Student: What is the target, and how does the starting design sit on it?

Tutor: It is an addiction module antidote protein from Pseudomonadota, or possibly one domain of it.

Target: MSQVLEDGDNDELIRSLGHIAKAKGMAVVAKDSGLGRESLYKALSPGSQPRFETITKVINALGLKISIHT

Starting minibinder, 85 residues: DEKMKIKVKKGKDHYEVTVIVEDENGKTFEFELEIDKETVREIKKDLKKHPEEFERVVERYKNSGNPLVIIIVAVLMALIAIFSQ

Modelled complex:
């Protein structure tokens, strides 16, 4: 059950990630994430509800390698 | 009592950051992040336009039980810690 970022109260989180992506370069992030430039802008827009998979693709495109242990 | 722990190791071309986050349910997440120095430099330039944004977001969402929120918070914490080096 995927309930990630479904409430819409996460606008500041999305905006922060957008600032990071913009600093890296939106064209570069789109290319490396496999998203079209338009899709990337929409995924990082305030009020969007990006899927977990989309967010991880963006993070990886930023050159961030993340391993998660619980 | 800290619910978050951050360790930064400076490598040749990258930073290695370990972030440990405890959610509101007491569950802990350990993140191993590797961020190249070129990416850090670019983000640092943009951060000067929004000096308080990352810290405010971390403070607001640091206790979330949502895994995606925690991932984003961990990334922001790692960047803040690197900038404090």
């Amino acid at each position: 059950m995927s309930q990630v970022l479904e409430d819409g109260d996460n606008d500041e989180l999305i905006r922060s990630l957008g600032h990071i992506a913009k600093a890296k370069g939106m064209a570069v992030v789109a290319k490396d994430s496999g998203l079209g430039r338009e899709s990337l802008y929409k995924a990082l827009s305030p009020g969007s509800q990006p899927r977990f998979e989309t967010i991880t693709k963006v993070i990886n495109a930023l050159g961030l390698k993340i391993s998660i242990h619980t | 009592d800290e619910k978050m722990k951050i360790k930064v190791k400076k490598g040749k071309d990258h930073y290695e950051v370990t972030v440990i986050v405890e959610d509101e349910n007491g569950k802990t997440f350990e993140f191993e992040l590797e961020i190249d120095k070129e990416t850090v430099r670019e983000i640092k330039k943009d951060l000067k336009k929004h000096p308080e944004e990352f810290e405010r977001v971390v403070e607001r969402y640091k206790n979330s039980g949502n895994p995606l929120v925690i991932i984003i918070v961990a990334v922001l914490m790692a960047l803040i810690a690197i900038f404090s080096q």

The binder's third strand pairs with the target's strand through backbone hydrogen bonds to Lys65, Ser67 and His69. Its first two helices lie along the target's helix from Asp9 to Lys24, and its third covers hydrophobic target residues including Leu13, Phe52 and Ile55. All structures and outcomes here are computed, with the interface scored in predicted models and nothing measured.

Student: What does Ile43Tyr/Tyr61His do to the binder?

Tutor: It is predicted to bind more tightly and becomes the working design. In helix 1, Ile43 touched only the target's Ile20. The longer tyrosine also reaches Ala23, Lys24 and Leu62, and hydrogen-bonds to the Leu62 backbone, suiting a greasy patch with a polar edge. In helix 2, His61 keeps contact with the target's Asp9 and Leu13 and adds a hydrogen bond to Glu12. Either substitution could account for the gain.

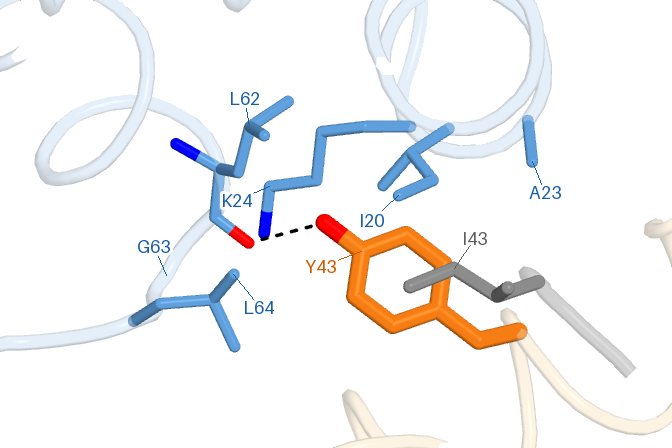
Ile43Tyr near the target's Ile20, Ala23, Lys24 and Leu62, with the old side chain gray, the new one orange and target residues blue. In every panel, a dashed line is a polar contact in that particular model; a bond that most other predictions lack is treated as absent in the text.

Student: And Glu32Thr/Leu47Val/Phe54Tyr?

Tutor: Computed binding goes down, so the working design stands. Leu47, in helix 1, lay against the target's His19, Ile20 and Ala23, and the shorter valine makes no steady contact. Tyr54, in helix 2, keeps the target's Ser16 but loses Ile20. Thr32 preserves strand pairing but leaves the target's His69. Reduced hydrophobic cover on Ile20 is a plausible cause.

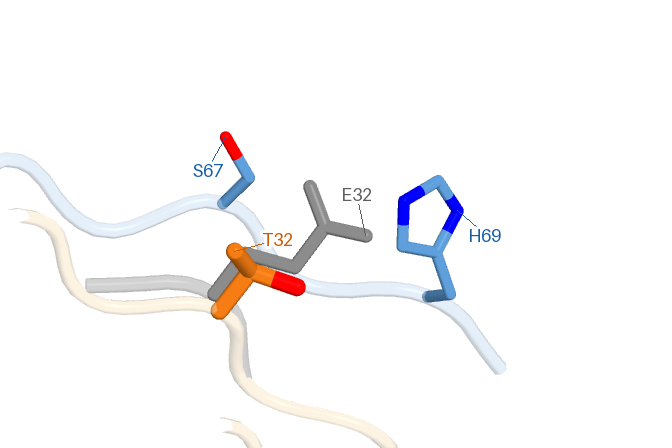
Glu32Thr beside the target's Ser67 and His69.

Student: How does Glu30His/Ala74Ile fare?

Tutor: It is superior by the score, and both substitutions are carried forward. The contacts don't explain why. On the strand, His30 pairs and packs with the target's His69 just as glutamate did, while position 74 in helix 3 has no steady target contact either way.

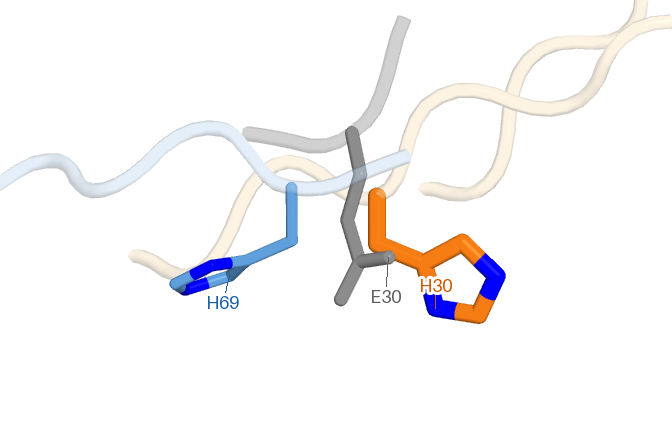
Glu30His beside the target's His69.

Student: What about Phe29Trp/Glu53Arg/Val75Phe?

Tutor: That is predicted to weaken binding greatly. On the strand, Trp29 adds the target's Ile68 to its Thr70 contact, while Arg53 loses glutamate's faint contacts with the target helix. In helix 3, Phe75 trades the target's Ile59 for Ile20 and Leu62. The binder's Tyr43 loses its packing against Ala23 and Leu62, so the new ring may be crowding it.

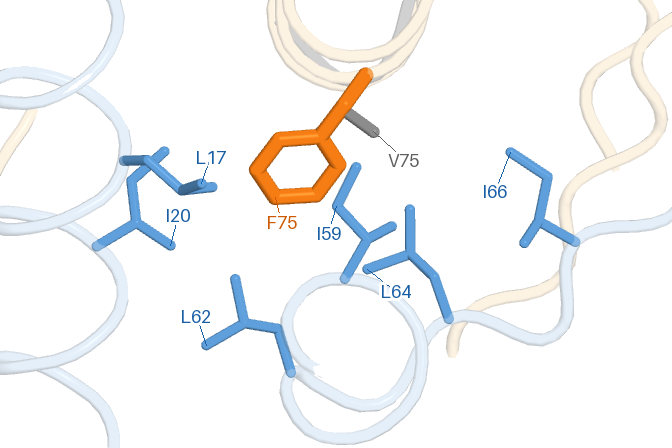
Val75Phe among the target's Ile20, Ile59, Leu62 and Leu64.

Student: Tyr43Glu/Phe54Leu?

Tutor: Computed binding falls sharply. Glu43 retains only the target's Ile20, losing the wider packing and the hydrogen bond, and Leu54 no longer holds Ser16 or Ile20. Both rings are gone, and a charge probably suits this hydrophobic patch poorly.

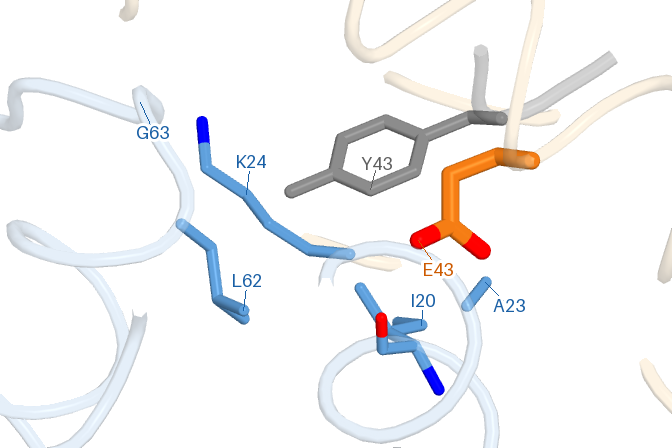
Tyr43Glu near the target's Ile20, Ala23, Lys24 and Leu62.

Student: What happens with Glu32Ser/Glu34Tyr/Phe54Lys?

Tutor: It is predicted to be very damaging, and the complex cannot be modelled reliably. Positions 32 and 34 paired with the target's Ser67 and Lys65 through the backbone, which any of these residues could do. I suspect the charged lysine, replacing a ring that covered the target's Ile20.

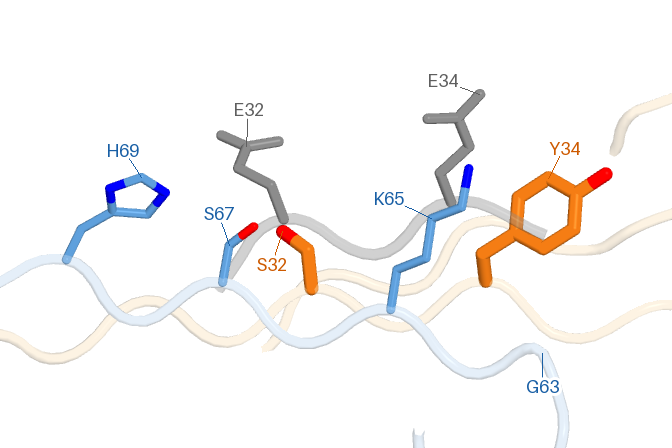
Glu32Ser and Glu34Tyr along the target's Lys65, Ser67 and His69.

Student: And His30Arg/Phe54Ile?

Tutor: This design is far inferior by the score. Arg30 still touches the target's His69, but its backbone now pairs with Ser67, and the binder's Glu34 loses Lys65, suggesting that the strand has slipped. Ile54 makes no steady contact, and Tyr43 loses its hydrogen bond to the target's Leu62.

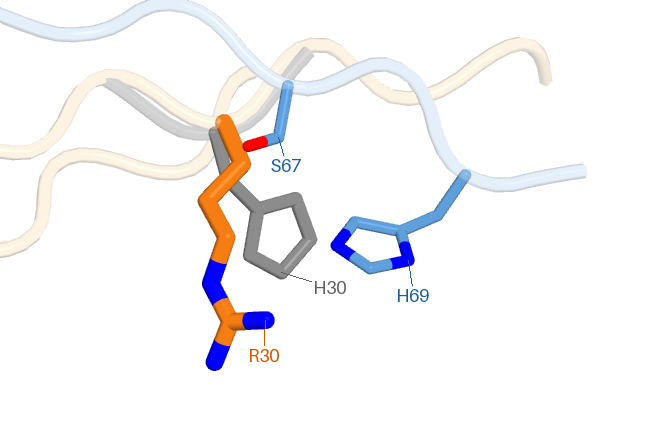
His30Arg near the target's Ser67 and His69, with the old binder laid onto the new pose.

Student: How about Leu47Ile/Arg60Lys/Pro67Leu?

Tutor: It is predicted to bind much more weakly. Ile47 loses the target's His19, Ile20 and Ala23, so shape seems to matter as well as hydrophobicity. In helix 2, Lys60 keeps the salt bridge to the target's Glu12, though neighbouring His61 lets go of that residue. In helix 3, Leu67 meets the target's Phe52 more fully than proline did, without rescuing the design.

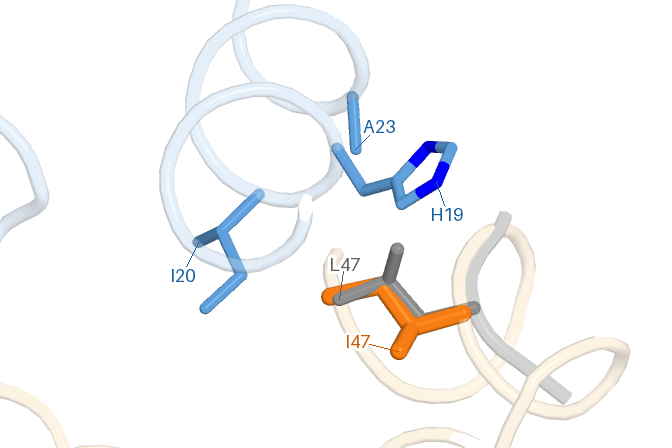
Leu47Ile near the target's His19, Ile20 and Ala23.

Student: What does Leu33Ile/His61Gln do?

Tutor: It is predicted to be tolerated, with no real gain, so it is not kept. On the strand, Ile33 retains the target's Ile66 and adds Leu64. Gln61 still touches the target's Asp9 and Leu13 and hydrogen-bonds to Glu12, suggesting that another polar donor can stand in for histidine.

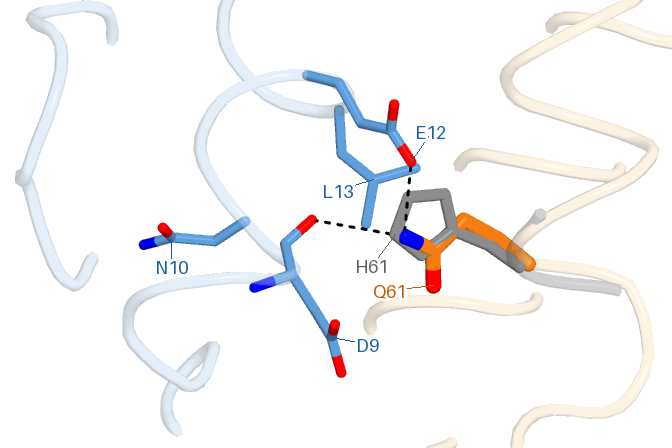
His61Gln near the target's Asp9, Glu12 and Leu13.

Student: And His30Glu/Pro67Leu?

Tutor: Computed binding drops steeply, and no dependable arrangement emerges. Glu30 paired with the target's His69 in earlier designs, so suspicion falls on Leu67. Proline only grazed the target's Phe52, but it may help shape the start of the binder's third helix.

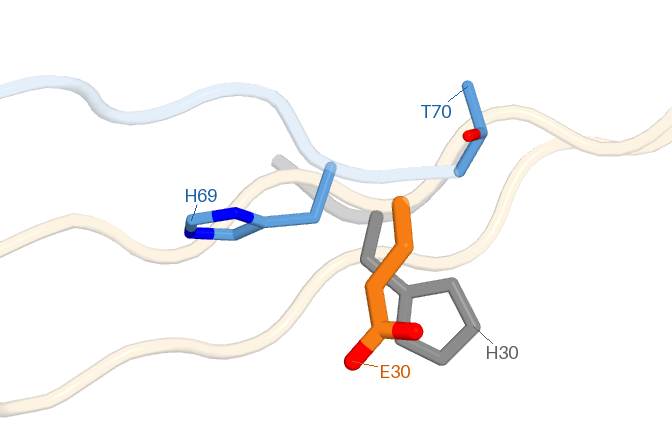
His30Glu near the target's His69 and Thr70, with the variant laid onto the earlier design's pose.

Student: Glu53Val/His61Leu?

Tutor: That is predicted to be severely damaging, and the binder's placement is uncertain. Glu53 only brushed the target's Arg15, Ser16 and His19, but valine is a poorer helix former. Leucine cannot supply His61's hydrogen bond to the target's Glu12. Either might contribute.

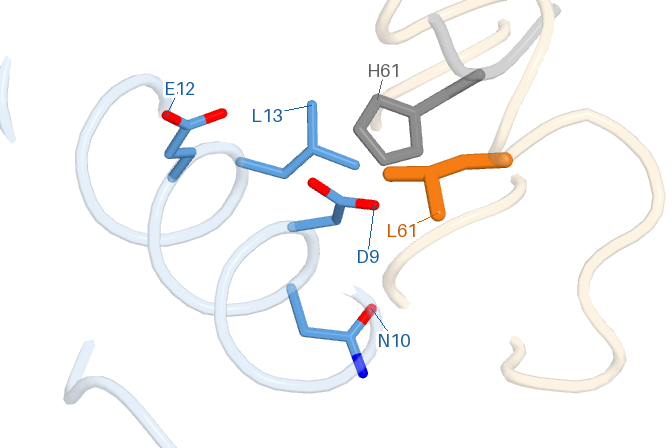
His61Leu near the target's Asp9, Glu12 and Leu13.

Student: What about Phe54Leu/Arg60Ala?

Tutor: It is predicted to weaken binding greatly. Leu54 loses the target's Ile20 and scarcely reaches Ser16. Ala60 cannot form the salt bridge to the target's Glu12, and His61's hydrogen bond there disappears too. Helix 2 thus loses both hydrophobic and polar contacts.

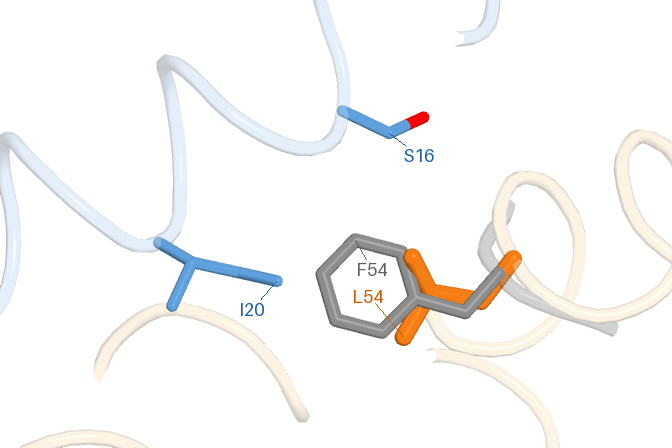
Phe54Leu near the target's Ser16 and Ile20.

Student: How does Leu47Tyr/Arg60Lys fare?

Tutor: It is much inferior by the score. Lys60 forms salt bridges with the target's Asp9 as well as Glu12, but Tyr47 loses all of leucine's contacts. As with valine and isoleucine, a poor fit at position 47 is the likelier cause.

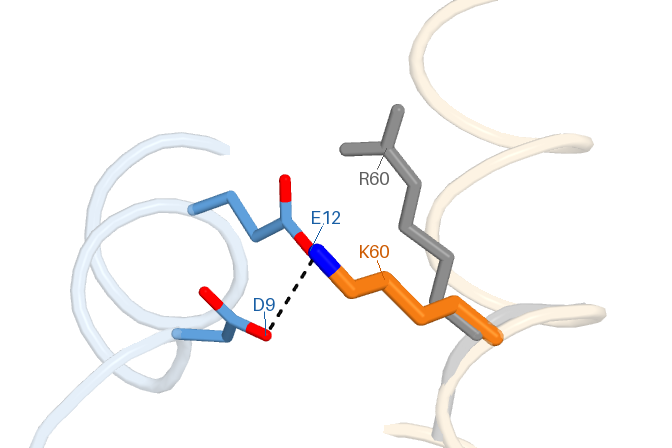
Arg60Lys near the target's Asp9 and Glu12.

Student: And Leu68Ile/Val69Ala/Ile71Leu?

Tutor: It is predicted to be advantageous and becomes the working design. All three lie in helix 3. The binder's Ile68 keeps the target's Phe52 and Ile55 and adds Arg51. Leu71 trades the target's Ile66 for Ile55, retaining Phe52 and Ile59, while Ala69 eases away from Leu13. The reshaped hydrophobic surface may fit better, though no single substitution can be credited.

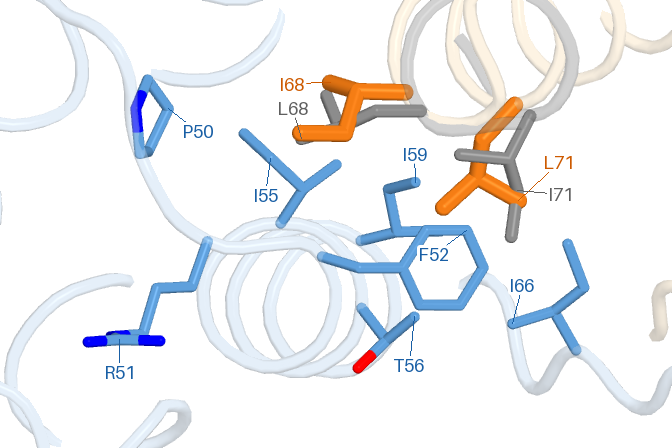
Leu68Ile and Ile71Leu near the target's Arg51, Phe52, Ile55 and Ile59.

Student: What happens with Leu47Ala/Val75Ala?

Tutor: Computed binding falls a long way, with no trustworthy model of the complex. Leu47 covered the target's His19, Ile20 and Ala23, and Val75 touched its Ile59. Two small alanines probably leave gaps at both sites.

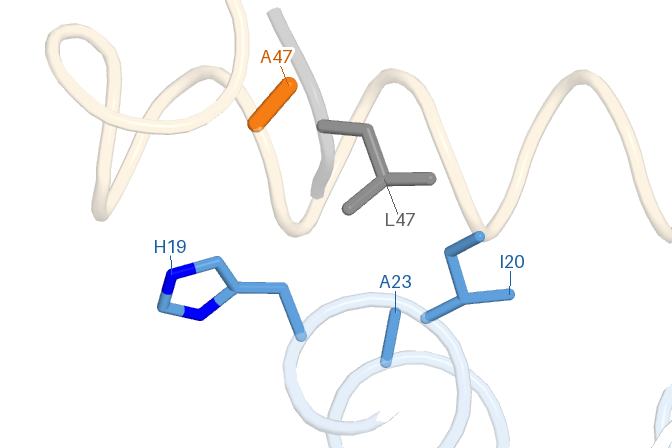
Leu47Ala near the target's His19, Ile20 and Ala23, with the variant laid onto the earlier design's pose.

Student: Glu32His/His50Gln?

Tutor: Predicted binding is about the same, and the working design stays. His32 keeps the backbone bond to the target's Ser67 but gives up His69, so that side-chain contact seems dispensable. In the loop, Gln50 rests on the target's His19 as histidine did.

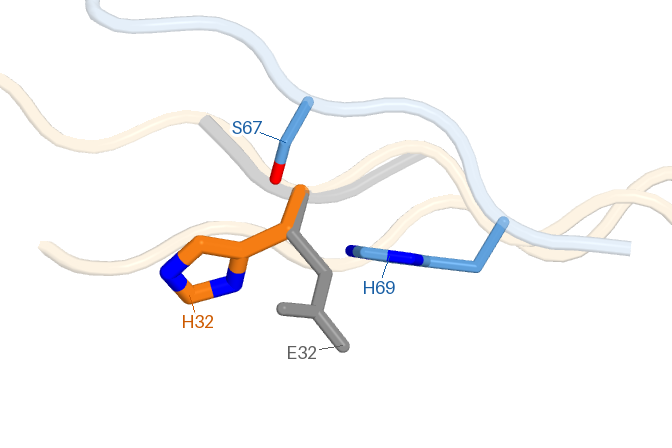
Glu32His beside the target's Ser67 and His69.

Student: And Glu42Gln/Pro67Lys/Leu71Pro?

Tutor: It is predicted to bind far more weakly. Gln42, in helix 1, stays peripheral near the target's Lys24, and Lys67 only skims Phe52. Pro71 keeps the target's Ile59 but loses Phe52 and Ile55. The binder shifts, pulling Leu47 off the target's His19 and Ile20. Proline lacks a backbone hydrogen-bond donor and probably distorts helix 3.

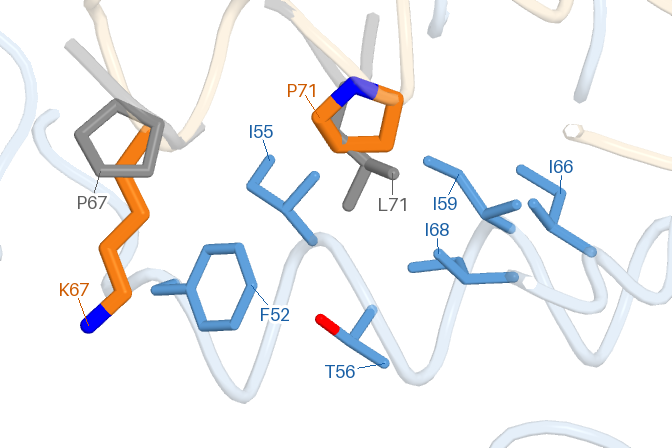
Leu71Pro and Pro67Lys near the target's Phe52, Ile55 and Ile59.

Student: Which design comes out best overall?

Tutor: The one carrying Glu30His/Ile43Tyr/Tyr61His/Leu68Ile/Val69Ala/Ile71Leu/Ala74Ile. It is predicted to bind much more tightly than the start, with a confidently modelled interface.

Final design: DEKMKIKVKKGKDHYEVTVIVEDENGKTFHFELEIDKETVREYKKDLKKHPEEFERVVERHKNSGNPIAILIVIVLMALIAIFSQ

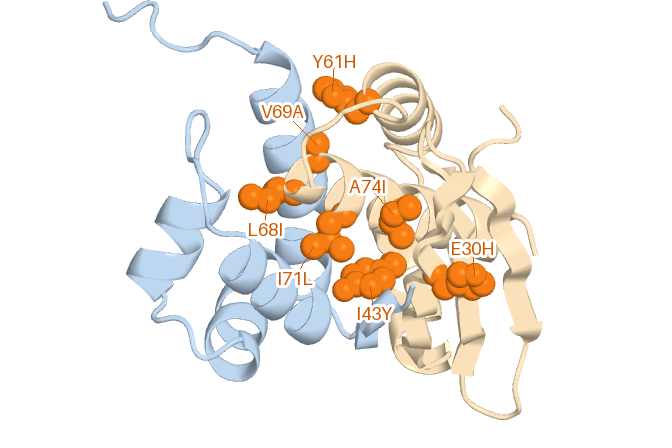
The whole final complex, with the target pale blue, the binder pale orange and side chains that differ from the start as orange spheres.

Student: So what does this target want from a binder?

Tutor: The predictions favor a strand at binder positions 30 to 34, paired in register with the target's Lys65 to His69, with some side-chain freedom at 32 and 33. They favor Tyr43, Leu47 and Phe54 around the target's Ile20. Every design replacing Leu47 or Phe54 scores worse, though always alongside other substitutions.

Near the target's Glu12, they favor a positive charge at binder position 60 and a hydrogen-bond donor such as histidine or glutamine at 61. Over the target's Phe52, Ile55 and Ile59, they favor Pro67 followed by aliphatic side chains: Ile68, Leu71 and Val75.

They argue against charges at binder positions 43 and 54, a much larger or smaller side chain at 47 or 75, and proline in the middle of helix 3.